The target was a bacterial transcriptional regulator of the MarR family. Its binding site ran along a helical surface and across neighboring strands and loops, and the binder, an 83-residue minibinder, met it with two helices.

Target sequence: MKLPPPPAPATEDPRNLQIASDTVAQQLQQIAILTRKAAGHLGTVLGINQTDVAALEHLITDGPLPPTELASRLGVTTAGITQVIDRLERAGHVVRERQLDDKRRVLVCPVPDSVARTYRHISPMLEGLGAVLGALGGQDRAVVEAFLGQVIEVYRSTLPGNTGPVSNPQDSR

Starting binder: PTLEEVINALEFLNMIFENILKKWKEGFEKFYKDNASEDDTDEIKERKKEKMDKYVKRLRKALEKELEERAKIKLKKLEEQAQ

The predicted pose of the binder on its target:
């Protein structure tokens, strides 16, 4: 009861090497790899490539966006985003909506039925995650939220090209 | 899977769908606010709102149908495991 367990598993014991290989760091890498594989598969079933999937995901989760805003979020050039939007529109996933009294302003809008079709392929994973999250107590959930929030900020701070605020959500106005 | 797990899964999916709908409405409203023309008439503002509402309504209907289908699948699997 009062005695601590054997010394911490940080030693170079072979058993400790097995434990270290299953660290949280390796789990984060596995999630990143699986996320890329999932995006590739989604692209295959939607008839678009991985960059196009990323753009569509931003449009779905953040709502319709102008092309320049979408380019900024993806970290691509103006020419690059035009090609992405063209492919998405050709595949039936988005439409370009011009403003009523300013036709220079274009809003890229995901097609609602395409959003639903996209989520038909994602829903089984979300359901699994929901079951996992539902099993967490409130305190455990708070710890996970704080940890993942910190990981996200590490990724953002290390991205190239000045990871300054996305013009809408991080604008100090 | 238990009934509780099925409920948690479907409630999480519904929460994701409701958040998408909320963000679409907020995104449209922010875009129109940030890009408002000094010449926007009340008629133009109303047409923008109607277009936004139509998009959000279509999305809601499509997502509700998807949630309903997922519920049917999960409840059927739960029934089969009880046999």
């Amino acid at each position: 009861m009062k005695l601590p367990p054997p010394p911490a598993p940080a030693t170079e014991d072979p058993r400790n090497l097995q434990i270290a290989s299953d660290t949280v760091a390796q789990q984060l890498q596995q999630i990143a790899i699986l996320t890329r594989k999932a995006a590739g598969h989604l692209g295959t079933v939607l008839g678009i490539n991985q960059t196009d999937v990323a753009a569509l995901e931003h449009l779905i989760t953040d709502g319709p966006l102008p092309p320049t805003e979408l380019a900024s979020r993806l970290g691509v050039t103006t020419a690059g985003i035009t090609q992405v939007i063209d492919r998405l529109e050709r595949a039936g996933h988005v439409v370009r909506e011009r403003q009523l009294d300013d036709k220079r302003r274009v809003l890229v809008c995901p097609v609602p039925d395409s959003v639903a079709r996209t989520y038909r392929h994602i829903s089984p994973m979300l359901e699994g995650l929901g079951a996992v999250l539902g099993a967490l107590g409130g305190q455990d959930r708070a710890v996970v939220e704080a940890f993942l929030g910190q990981v996200i900020e590490v990724y953002r701070s290390t991205l190239p090209g000045n990871t300054g605020p996305v013009s809408n959500p991080q604008d100090s106005r | 899977p238990t009934l509780e797990e099925v409920i948690n899964a479907l409630e999480f999916l519904n929460m994701i769908f409701e958040n998408i709908l909320k963000k679409w409405k907020e995104g449209f409203e922010k875009f129109y606010k940030d890009n408002a023309s000094e010449d926007d008439t009340d008629e133009i503002k109303e047409r923008k709102k109607e277009k936004m509402d139509k998009y959000v309504k279509r999305l809601r209907k499509a997502l509700e149908k998807e949630l309903e289908e997922r519920a049917k699948i999960k409840l059927k699997k739960l029934e089969e495991q009880a046999q």

All structures and changes in binding described here were computed, and none was checked by experiment. Each mutant was made from the best design so far, called the baseline, and compared with it.

With L13Q in the binder's first helix, predicted affinity fell. Leucine had rested against the target's S123, L126 and E127. Glutamine still touched L126 and hydrogen-bonded to the other two, but the binder's N8, K23 and E66 lost contacts. The new bonds apparently could not replace nonpolar packing, and leucine stayed.

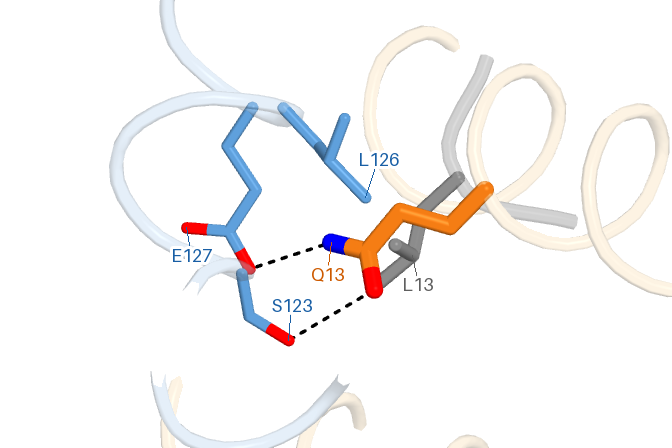
L13Q, with the old side chain in gray, the new one in orange, and the target's S123, L126 and E127 in blue. The close-ups each come from a single predicted structure, whose polar contacts are dashed; a bond that most other predictions lack is treated as absent in the text.

According to the structural model, N35D left binding essentially unaffected. Late in the first helix, asparagine had hydrogen-bonded to the target's R105. Aspartate bonded to the target's Q99 instead, near the like-charged D101, and the substitution was not kept.

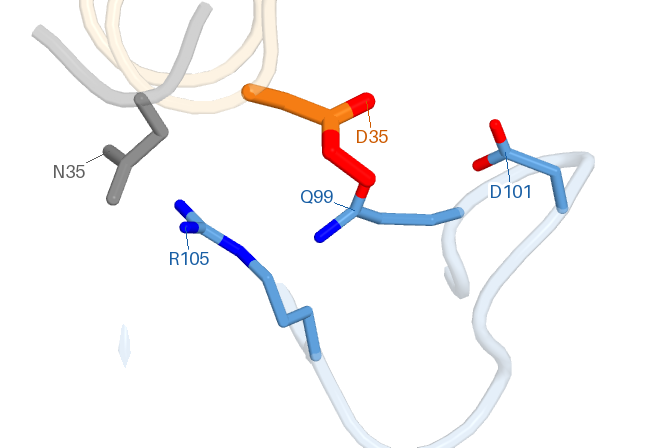
N35D with the target's Q99, D101 and R105.

Carrying R58E, the binder was predicted to track the baseline closely. Both side chains reached from the second helix to the target's P112, a contact seemingly indifferent to charge. Arginine stayed.

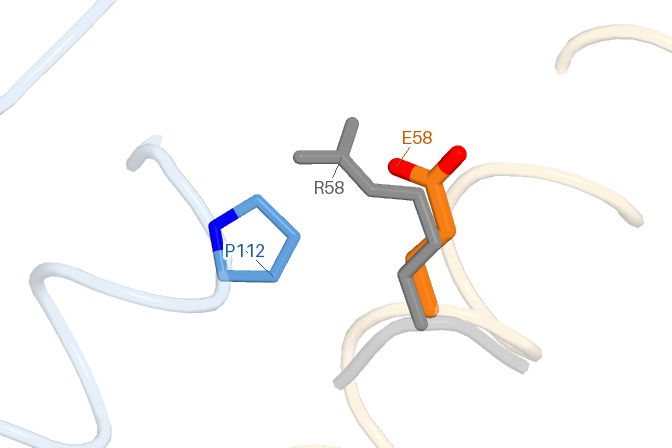
R58E beside the target's P112.

As for the D40K mutant, it bound about the same in the model. Aspartate in the binder's loop had sat near the target's negative D101, while lysine found no lasting partner. Removing that possible repulsion brought no evident benefit, so the baseline stood.

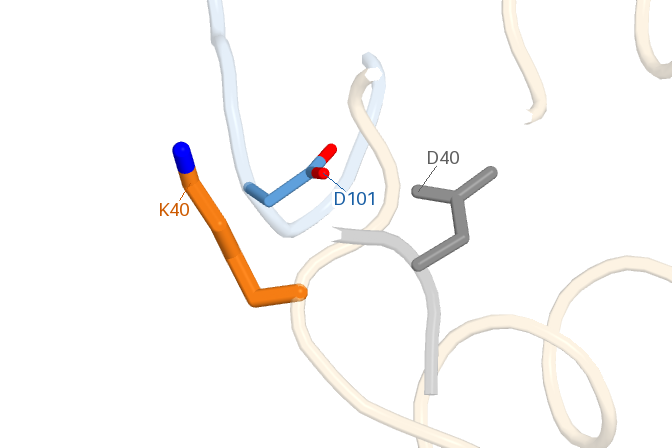
D40K with the target's D101.

When the binder carried F31Y, its computed affinity held steady. Either ring at this first-helix position lay against the target's P66, Q99 and L107. The added hydroxyl gained no hydrogen bond to the target, and phenylalanine remained.

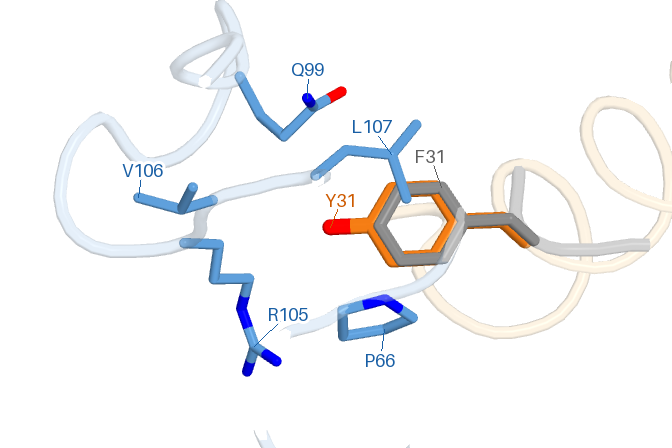
F31Y among the target's P66, Q99, R105, V106 and L107.

The model indicated that R58I made little difference to binding. Isoleucine touched the target's P112 as arginine and glutamate had, suggesting that a few side-chain carbons sufficed there. It was not carried forward.

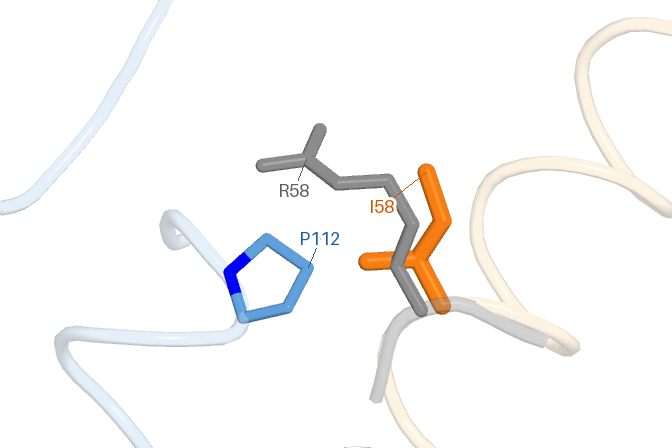
R58I beside the target's P112.

With A62I included, the binder was expected to roughly match the baseline. Alanine in the second helix had only grazed the target's P112, D113 and A116. Isoleucine made fuller contact with P112 and A116, but the extra packing apparently added little, and alanine stayed.

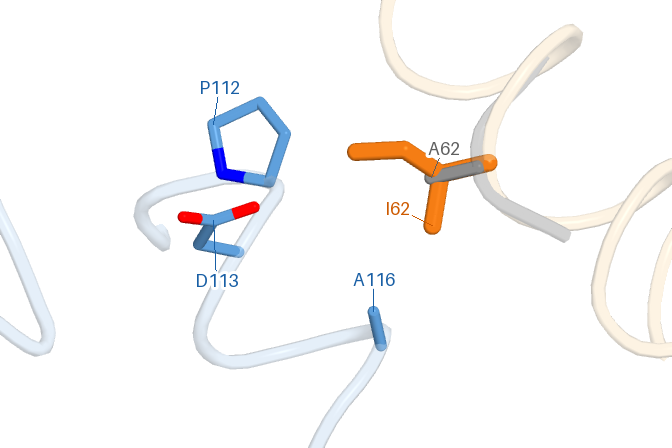
A62I with the target's P112, D113 and A116.

For E66S, the prediction was about the same binding. Glutamate in the second helix had formed a salt bridge with the target's R120 and a hydrogen bond to its S123. The shorter serine held neither, which suggested they were dispensable. The baseline was unchanged.

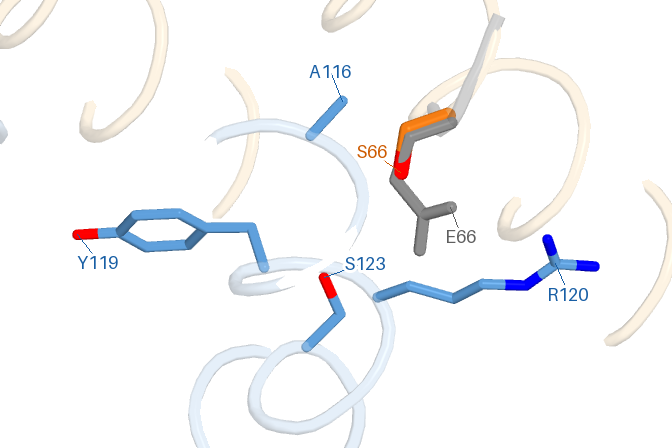
E66S with the target's A116, Y119, R120 and S123.

With F17K in the first helix, predicted affinity rose. Lysine leaned on the target's Y119, as phenylalanine had, but the surroundings shifted. The binder's L13 gained packing and a backbone hydrogen bond with Y119, and its E5 reached the target's A131. Meanwhile, the binder's I20, E66 and R70 lost interactions with the target's Y119, S123 and P124, respectively. A flexible chain in place of a rigid ring may have let the helix settle better around Y119. This mutant became the baseline.

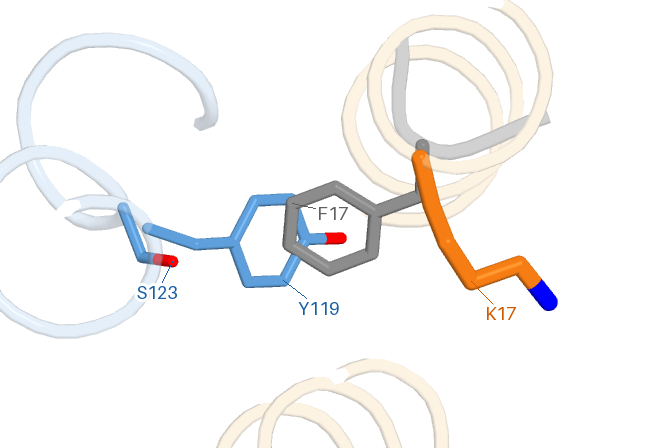
F17K with the target's Y119 and S123.

In the structural model, Y32Q left binding much as it was. This first-helix tyrosine had merely brushed the target's Q99, so little was probably lost when glutamine made no consistent contact. Tyrosine was retained.

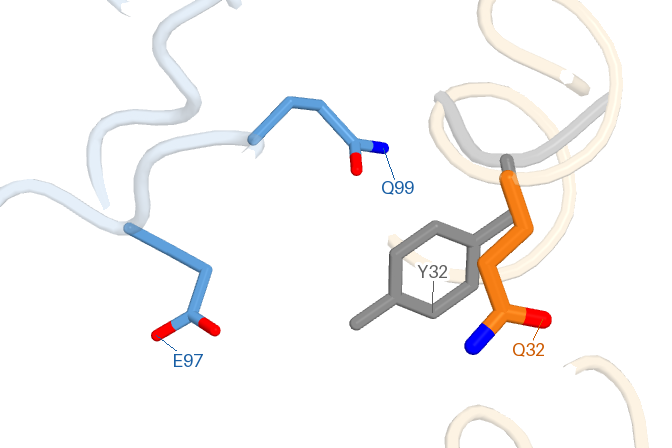
Y32Q with the target's E97 and Q99.

A binder with N14V was predicted to stay level with the baseline. Both asparagine and valine only skimmed the target's Y119 from the first helix, and the substitution was set aside.

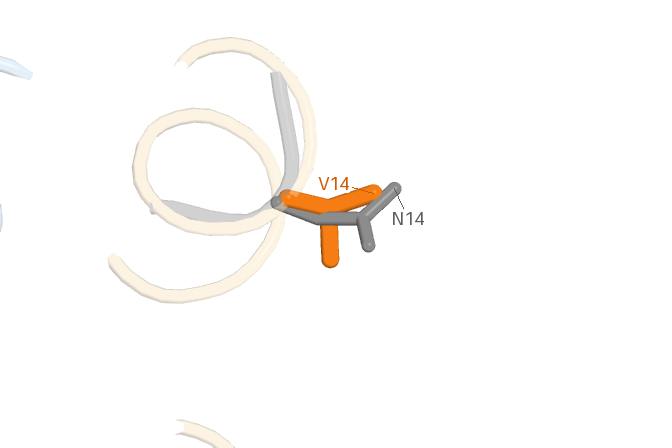
N14V, with no target residue close enough to be drawn.

As for the W24H mutant, it bound the target better in the model. In the baseline, this first-helix tryptophan had lain against the target's P64, P110, P112 and V115. Histidine kept P64 and P110, added the target's G63, and hydrogen-bonded to the target's backbone at L59 and I60. The binder's Y55 also gained a hydrogen bond to the backbone of P110, while its K51 lost packing against the target's E97. The smaller ring, with two nitrogens available for hydrogen bonding, probably suited the exposed backbone better. W24H joined F17K in the baseline.

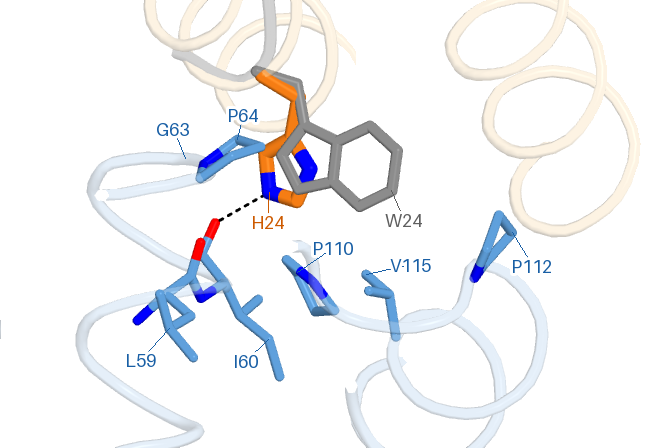
W24H among the target's L59, I60, G63, P64, P110, P112 and V115.

When K74Q was introduced into the second helix, computed affinity held steady. A salt bridge to the target's E127 became a neutral hydrogen bond with the packing preserved, apparently a fair exchange. Lysine stayed.

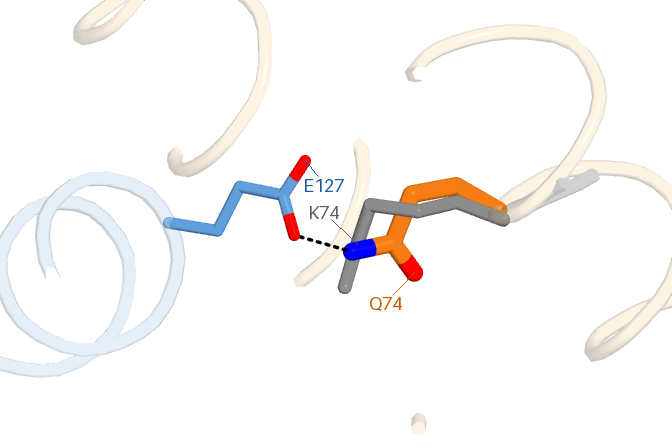
K74Q beside the target's E127.

According to the model, L63R decreased binding sharply. Leucine in the second helix had nestled against the target's V115, A116 and Y119, whereas arginine only grazed Y119. The binder's L13 also lost its hold on Y119, and its E66 left the target's A116 while regaining a hydrogen bond to S123. A long, charged side chain probably could not fit this largely nonpolar patch without disturbing its neighbors. Leucine was kept.

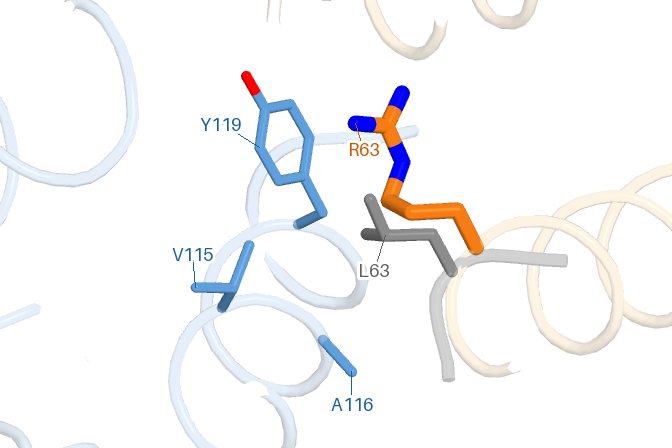
L63R with the target's V115, A116 and Y119.

With K23I included, predicted binding stayed close to the baseline. This first-helix lysine had touched the target's D62 without forming a salt bridge, which may explain why uncharged isoleucine could do the same job. The baseline stood.

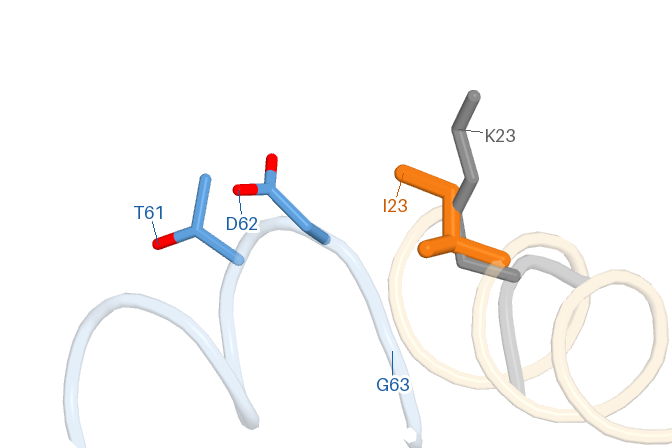
K23I with the target's T61, D62 and G63.

The F12D mutant, for its part, was computed to bind about the same. Phenylalanine in the first helix had covered the target's L126, G130 and L133, while aspartate scarcely reached G130. The binder's N8, L13 and R70 lost contacts too. The contacts did not explain why such losses were tolerated, and phenylalanine remained.

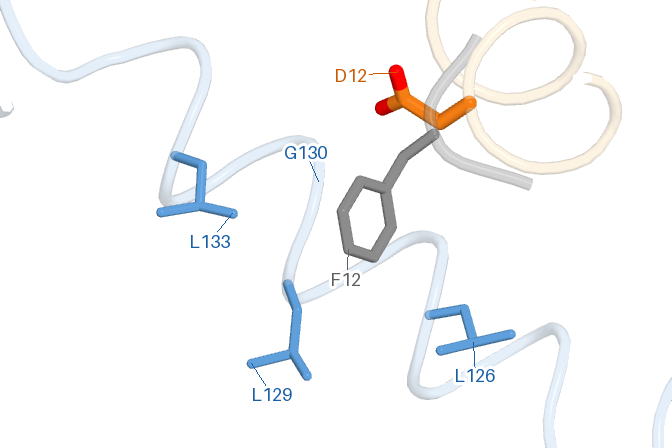
F12D with the target's L126, L129, G130 and L133.

With E5Q, modelled affinity hardly moved. Both side chains met the target's A131 from early in the first helix, suggesting that the charge mattered little. The binder's L63 lost touch with the target's V115, and the substitution was not adopted.

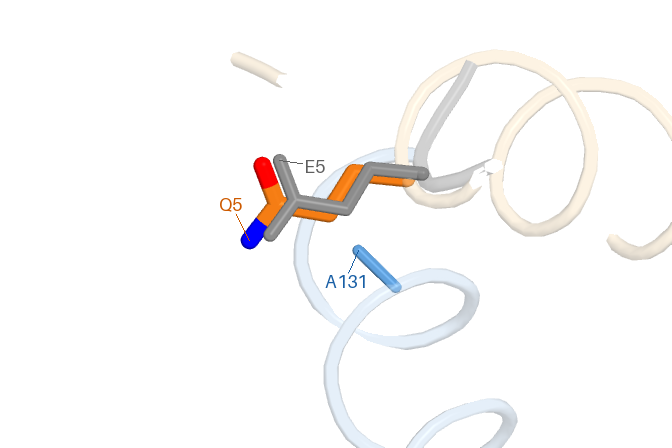
E5Q beside the target's A131.

The structural model showed N8H leaving binding essentially unchanged. Histidine lay against the target's G134 just as the first-helix asparagine had, adding no new interaction, so asparagine stayed.

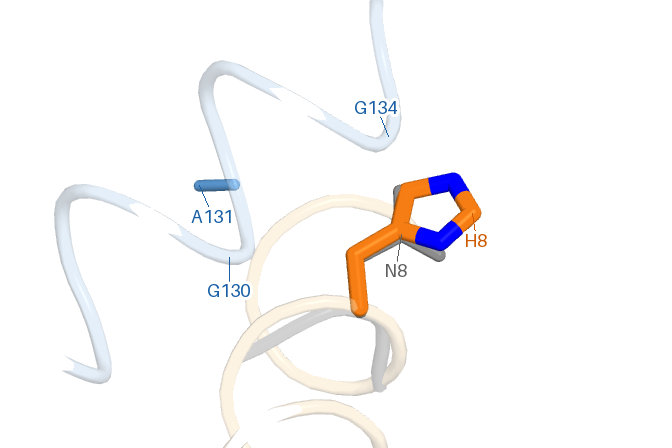
N8H with the target's G130, A131 and G134.

The best design overall was F17K/W24H, which had a confidently modelled interface and was predicted to bind far better than the starting binder.

Final binder: PTLEEVINALEFLNMIKENILKKHKEGFEKFYKDNASEDDTDEIKERKKEKMDKYVKRLRKALEKELEERAKIKLKKLEEQAQ

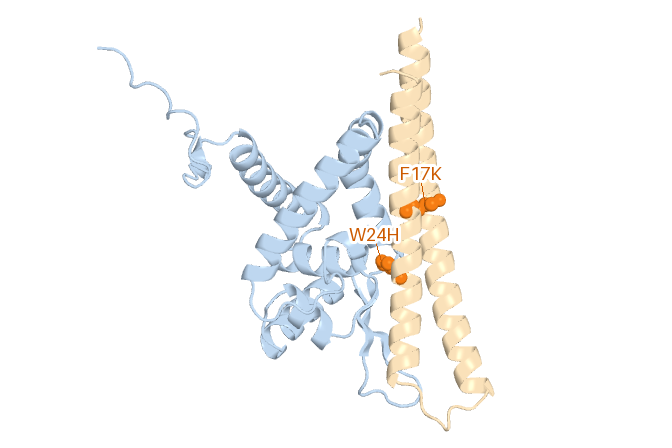
The final complex, with the target in pale blue, the binder in pale orange, and the side chains changed by F17K/W24H as orange spheres.

Taken together, the predictions favored nonpolar side chains at binder positions 13 and 63, where leucines met the target's helical surface around Y119. Beside them, flexible lysine was preferred to phenylalanine at position 17. At position 24, they favored histidine over tryptophan, probably for its hydrogen bonds to the target's backbone at L59 and I60. The binder's F28, Y55 and L59 also lined the interface but were never varied, and position 31 accepted either aromatic ring tried.

Elsewhere there was latitude. Individual salt bridges from the binder's E66 and K74 could be given up, position 58 accepted very different chemistries, and even the ring of F12 was dispensable in the model. What the predictions argued against was trading the leucines' packing for polarity: glutamine at position 13, despite its new hydrogen bonds, and above all arginine at position 63.